# Substitutions in a nanobody modelled against a C-type lysozyme inhibitor domain

The target was the C-type lysozyme inhibitor domain-containing protein of Metallibacterium scheffleri.

Target sequence: MRVDWADNRCAAQTGVGTAKFIWQVAQPVKGSTELYVRSPPGPQTLFAAGGQQGSAVTGAWVQAGQEFTLRTHDGRELAIVRMRYTPCQ

Starting nanobody, numbered sequentially along the chain: EVQLVESGGGLVQPGGSLRLSCAASGRTSSLYTMAWFRQAPGQEREFVAGILLSYDTPLYADSVRGRFTNSRDNSKNTLYLQMNSLRAEDTAVYYCAASDREPGVALGGGPGFDYWGQGTLVTVSS

Backbone model:
Amino acid sequence: MRVDWADNRCAAQTGVGTAKFIWQVAQPVKGSTELYVRSPPGPQTLFAAGGQQGSAVTGAWVQAGQEFTLRTHDGRELAIVRMRYTPCQ
Amino acid sequence: EVQLVESGGGLVQPGGSLRLSCAASGRTSSLYTMAWFRQAPGQEREFVAGILLSYDTPLYADSVRGRFTNSRDNSKNTLYLQMNSLRAEDTAVYYCAASDREPGVALGGGPGFDYWGQGTLVTVSS
């Protein structure tokens, strides 16, 4: 799973932003793949879904430290990403 | 173009049940996802339940899992939402939404959905 800030957010502009997620699962999946978000230690919330592959653009609510987990419909964890602000250029 | 028409909203007591319908018309063969969203007064619109049409797999927000069930009529392009064990916090305007975007759709406030119905009000009150 790959993630980038869609609004070019960087470390000098803290707060909330927009992110783009792209994923492709190498192993065959039955049913959906599901992307969950949480602000640790809080609960996970279903944010996006796809199939063998997917992409999603968030609204302007993503913060550094939020955790995005890709799972199969039956609950198998495929990937996890913790959001970080990138250095400004 | 796709048109979505919701029906089945109403007033119900806590613990009661309702069945919402969403009839889709127009270029429905291009759709990849159908979903239900809801919005209570003063709240952001939130995802309730959906289905990825190619995978025929239902998706549920955690707040409704086990209580609400999605289903489809294969011949009518109609999405149903069976709502059981209703609670006061389920009170909202319920919207049907659809997306013709290929796999992967953001489910949050619905930015990946281009087609929306007018909504149907569900009130759960003692």

Every structure and binding outcome here is a prediction from modelled complexes, and none was measured.

## 1. L52H

The first candidate changed L52, in the binder's CDR2, to histidine. The starting design, our initial incumbent, had no reliable placement on the target, so the leucine had no assignable partners. Set against the incumbent, L52H had inferior predicted binding. It was not reliably placed either, leaving no contacts to explain why.

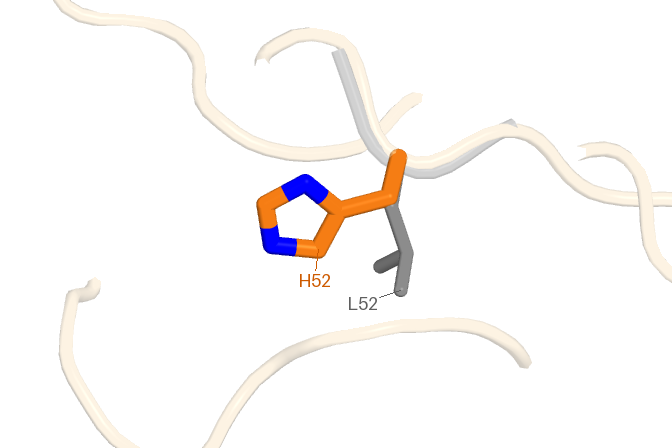
L52H, with no target residue near enough to draw; close-ups show the old side chain in gray, the new one in orange and target residues in blue. Each close-up shows one of several predicted models, with close polar atoms joined by dashes; the discussion ignores those that don't recur across predictions.

## 2. Y55N

Y55N replaced a CDR2 tyrosine, also without defined partners, with a small amide. In the modelled complex, the variant bound less favorably than the incumbent. Its position remained uncertain, so I could not tie the loss to the missing ring.

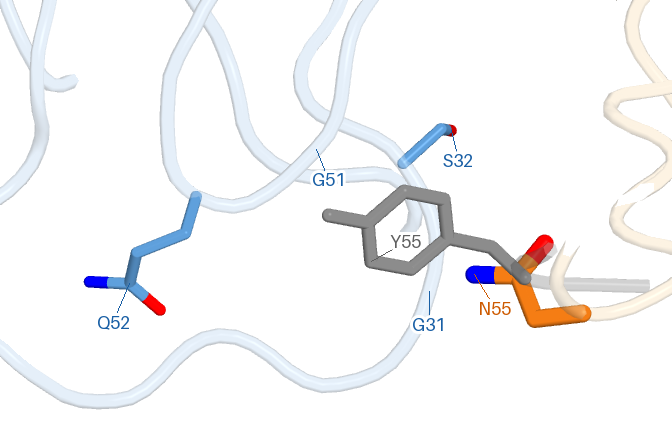
Y55N, with target residues G31, S32, G51 and Q52.

## 3. L59R+L107I

Two leucines with no established contacts changed together, L59 in CDR2 to a charged arginine and L107 in CDR3 to a beta-branched isoleucine. The variant was predicted to engage the target less strongly than the incumbent did. No dependable pose emerged, and the two effects could not be separated.

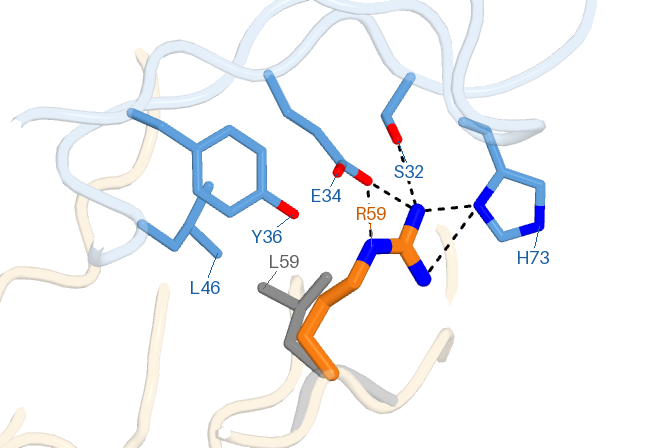
L59R, with target residues S32, E34, Y36, L46 and H73.

## 4. Y55F+P58T+P103I+V105T

This candidate removed the hydroxyl of binder Y55, replaced a proline in each of CDR2 and CDR3, and made position 105 more polar. None of the old residues had known partners. Compared with the incumbent, its computed binding was inferior. Losing prolines can loosen loops, but the docking was too uncertain to support that explanation.

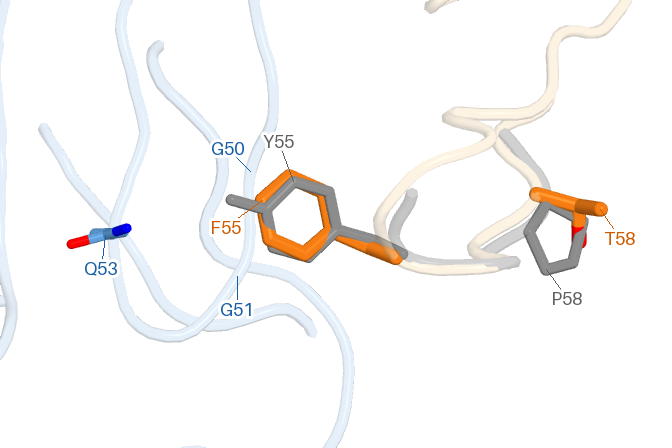
Y55F and P58T, with target residues G50, G51 and Q53.

## 5. Y55H+L59M+G104N+V105I

Here CDR2 received a histidine and a methionine, while CDR3 traded a glycine for asparagine and a valine for isoleucine, all at positions without assigned contacts. The modelled variant bound less favorably than the incumbent. It too lacked a credible pose, and no single substitution could be blamed.

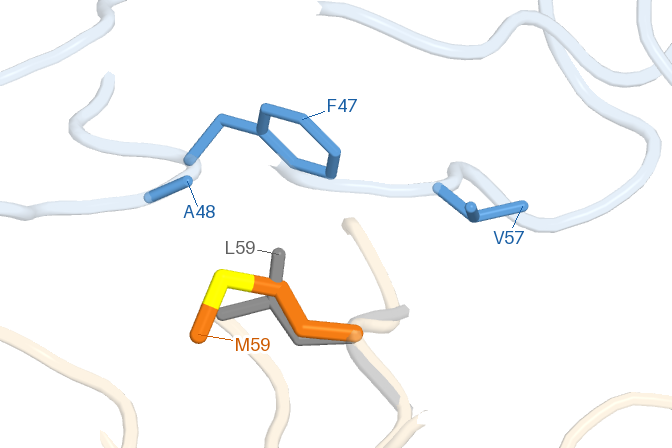
L59M, with target residues F47, A48 and V57.

## 6. V105T

Binder V105, its partners unknown, was now changed alone to threonine, which swaps a methyl for a hydroxyl. The variant was expected to engage the target less strongly than the incumbent did. A preference for nonpolar character was conceivable, but there was no trustworthy interface to show it, and isoleucine had also appeared in a losing combination.

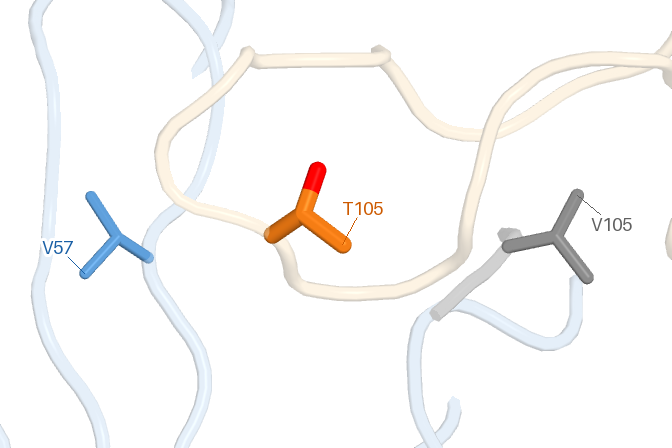
V105T, with target residue V57.

## 7. L59Y

L59Y put a large aromatic side chain in place of the CDR2 leucine, whose contacts were undefined. Against the incumbent, predicted binding came out inferior. The tyrosine could not be located with confidence, so the cause stayed open.

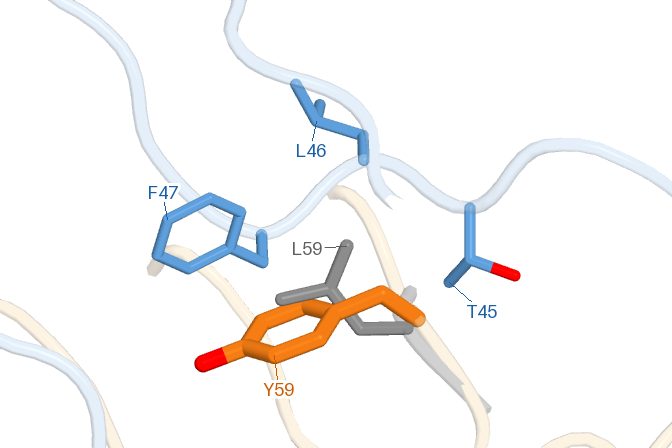
L59Y, with target residues T45, L46 and F47.

## 8. L52V+G104D

This pair shortened binder L52 and put an acid at G104 in CDR3, neither of which had identifiable partners. In the model, the variant bound less favorably than the incumbent. Its orientation on the target was again unresolved and offered no explanation.

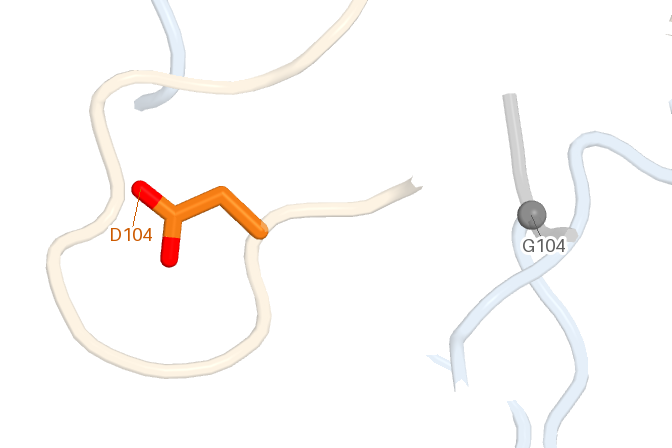
G104D, with no target residue within drawing distance.

## 9. L52A

L52A cut the same CDR2 leucine, still without assigned contacts, back to a methyl group. The variant was computed to engage the target less strongly than the incumbent did. Every replacement at 52 had now lost, though always in comparisons between uncertain poses. The starting design remained the incumbent.

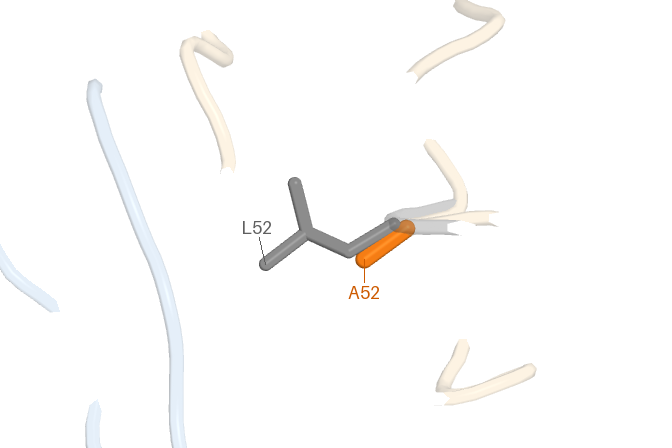
L52A, with no target residue close enough to show.

## 10. A106F

A106F added a phenyl ring in CDR3, where the alanine had no established partners. Set against the incumbent, its predicted binding was superior, and it became the new incumbent.

For the first time the binder took up a well-defined position. F106 lay against target L46, A48 and A49, and its backbone hydrogen-bonded to the backbone of target F47. These residues belong to a strand, and alanines leave room for a large ring to approach closely. I inferred that the phenylalanine covered this nonpolar patch and helped hold CDR3 in register along the strand.

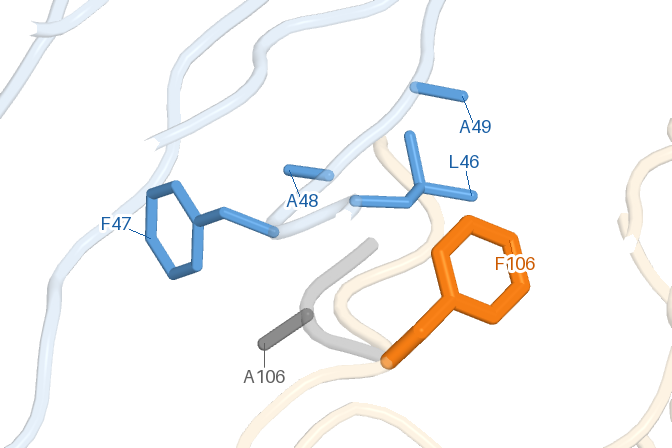
A106F, with target residues L46, F47, A48 and A49.

## 11. L59D

In the new incumbent, binder L59 rested against target E34 and L46, and this candidate made it an aspartate. The modelled variant bound far less favorably than the incumbent and was discarded.

The defined pose disappeared altogether. Aspartate would remove a nonpolar contact with target L46 and bring a negative charge close to target E34, a plausible double penalty. Charge could not be the whole story at this position, since tyrosine had also lost, albeit in the poorly placed starting design.

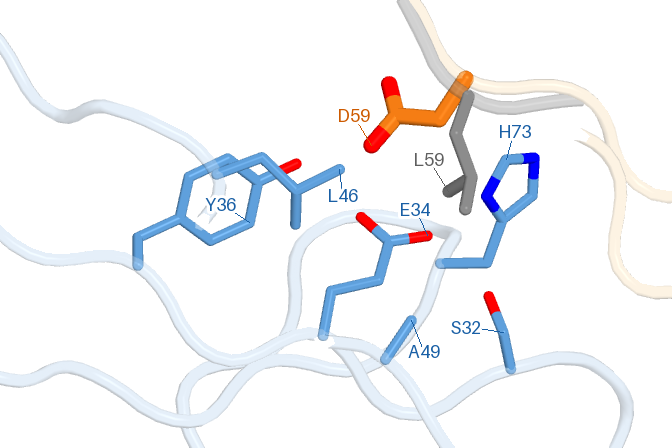
L59D, with target residues S32, E34, Y36, L46, A49 and H73.

## 12. P103V

P103V replaced a CDR3 proline that contacted target S55. The variant was predicted to engage the target more strongly than the incumbent did, and it took over.

V103 met target W23 and G54 instead. A branched hydrocarbon suits a tryptophan ring and the exposed surface over a glycine, and removing the proline may also have let the loop adjust. The similar P103I had been part of a losing candidate, but among other substitutions and before F106 was present.

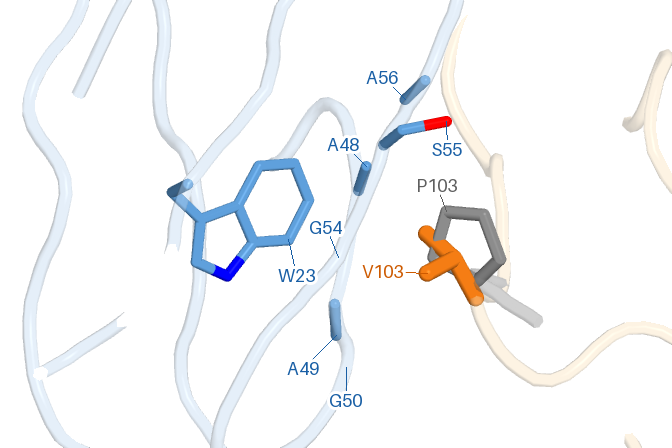
P103V, with target residues including W23, G54 and S55.

## 13. T57Q

Binder T57, in CDR2, sat against target S32 and H73 and was changed to the longer glutamine. Compared with the incumbent, predicted binding was essentially indistinguishable, and threonine stayed.

Q57 kept contact with target H73 and formed a hydrogen bond to it, but no longer touched target S32. The gain and loss may have cancelled, as they easily can when a new hydrogen bond has to compete with water.

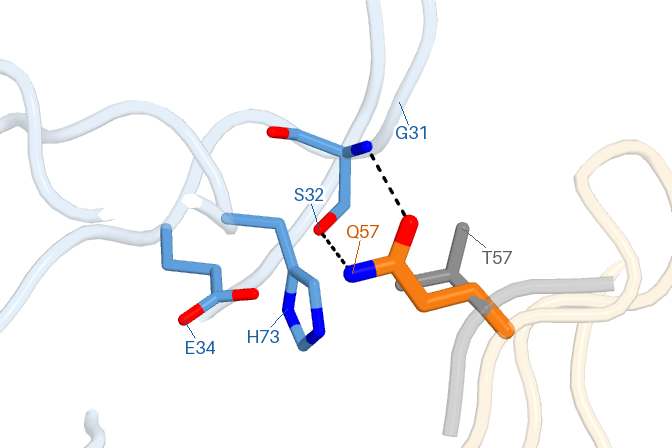
T57Q, with target residues G31, S32, E34 and H73.

## 14. Y55E+P58D+L59I+L107H

In CDR2, Y55 contacted target G31 and G51, P58 only grazed target H73, and L59 contacted target E34 and L46. In CDR3, L107 lay against target T45, F47 and W61, with a backbone hydrogen bond to that F47. With all four replaced, the modelled variant bound less favorably than the incumbent and was dropped.

E55 kept the tyrosine's partners and added target S32, D58 still only brushed target H73, and H107 retained the leucine's contacts. I59, however, lost target L46. Elsewhere, binder Y32 gained a hydrogen bond to the backbone of target G51, while binder L52 left target S32. Possible costs included the lost packing, new acids on a loop near target E34, and a polar histidine against target aromatics, but none was isolated.

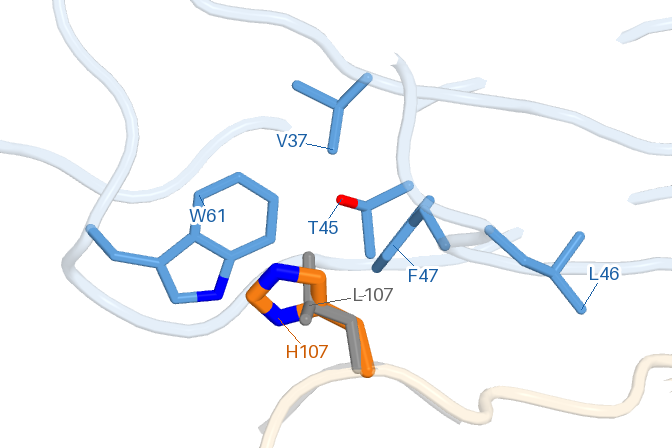
L107H, with target residues V37, T45, L46, F47 and W61.

## 15. P58T+G110H

Binder P58 made only glancing contact with target H73, and G110 in CDR3 had no persistent partner. The doubly substituted variant was predicted to engage the target more strongly than the incumbent did, and both substitutions were carried forward.

T58 remained marginal, whereas H110 formed a backbone hydrogen bond with the backbone of target V57. The surroundings shifted too. Binder G108 paired with the backbone of target G59, binder T57 hydrogen-bonded to target S32, and binder Y55 reached target G50. Meanwhile binder L52 lost target S32, and binder V103 lost target W23 and G54. I suspected that better backbone pairing along CDR3 outweighed those losses, although neither substitution was tested alone.

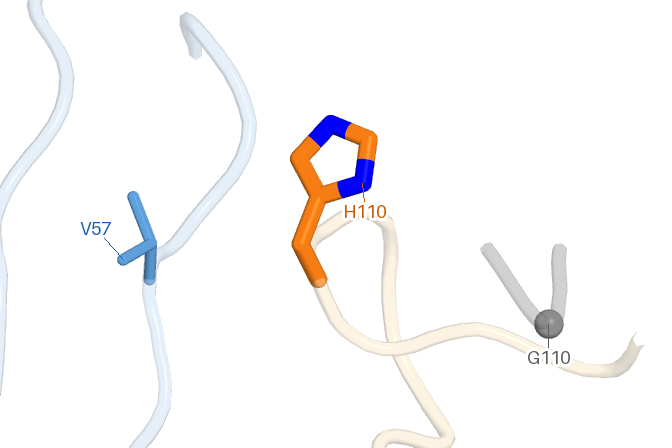
G110H, with target residue V57.

## 16. Y55H+D100E+R101N+G104V

Binder Y55 now lay over target G31, S32, G50 and G51. In CDR3, D100 and R101 had no lasting target contacts, and G104 hydrogen-bonded backbone to backbone with target A49. With these four changed, predicted binding was superior to the incumbent's, and the candidate replaced it.

H55 hydrogen-bonded to the backbone of target G31 and stayed against G31, S32 and G50, giving up G51. E100 and N101 found no steady partners, and V104 preserved the bond to target A49. Binder V103 regained target W23 and G54, and binder F106 added packing against target F47, while binder L107 lost its backbone bond to that residue.

A compact polar ring suits exposed backbone, and valine may have stiffened CDR3, but the credit could not be divided. Y55H had also appeared in the fifth candidate, which lost, so any benefit may have depended on its context.

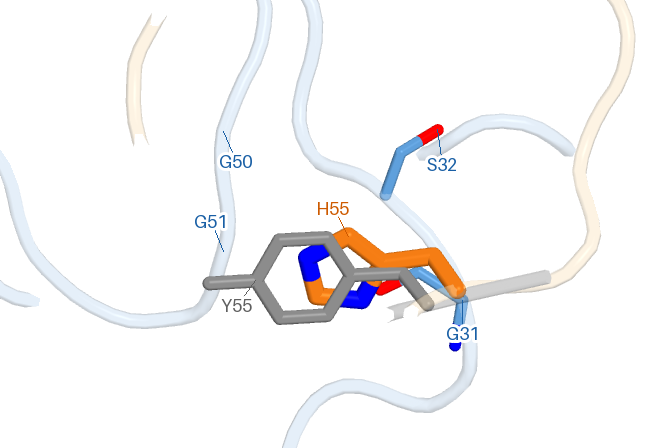
Y55H, with target residues G31, S32, G50 and G51.

## What the predictions favor at this target

The best design overall was the sixteenth candidate, carrying Y55H+P58T+D100E+R101N+P103V+G104V+A106F+G110H. Its predicted binding was far better than that of the start, and its interface was modelled with confidence.

Final sequence: EVQLVESGGGLVQPGGSLRLSCAASGRTSSLYTMAWFRQAPGQEREFVAGILLSHDTTLYADSVRGRFTNSRDNSKNTLYLQMNSLRAEDTAVYYCAASENEVVVFLGGHPGFDYWGQGTLVTVSS

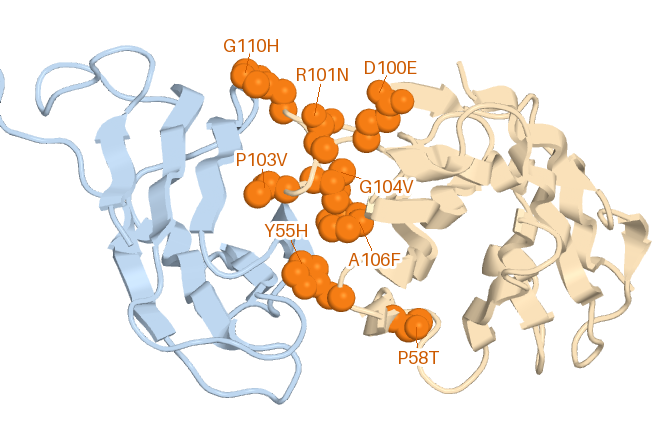
The whole final complex, with the target in pale blue, the binder in pale orange and side chains that differ from the start as orange spheres.

Above all, the predictions favored a hydrophobic CDR3 laid along the target's strand from T45 to A49. The clearest evidence was for phenylalanine at binder 106, covering target L46 through A49, and valine at 103, against target W23 and G54. Between them, binder V105 met target F47, and beyond them binder L107 covered target T45, L46, F47 and W61. The loop's backbone mattered in the model too, with binder 104, 106, 108 and 110 hydrogen-bonding to target A49, F47, G59 and V57 respectively. Binder G108 also bonded to target W61, and H110 rested on target V57.

Around that core, the favored design kept leucine at binder 52, against target A49, and at 59, against target E34 and L46. The binder's own framework F47 also met target L46. Polar side chains suited the target's loops, with histidine at binder 55 beside G31, and threonine or glutamine at 57 near H73. Positions 58, 100 and 101 made little or no direct contact.

The firmest thing to avoid was aspartate at binder 59, beside target E34. More tentatively, the predictions argued against replacing L52 or putting polar residues at 105 and 107, though that evidence came from uncertain poses or combined substitutions.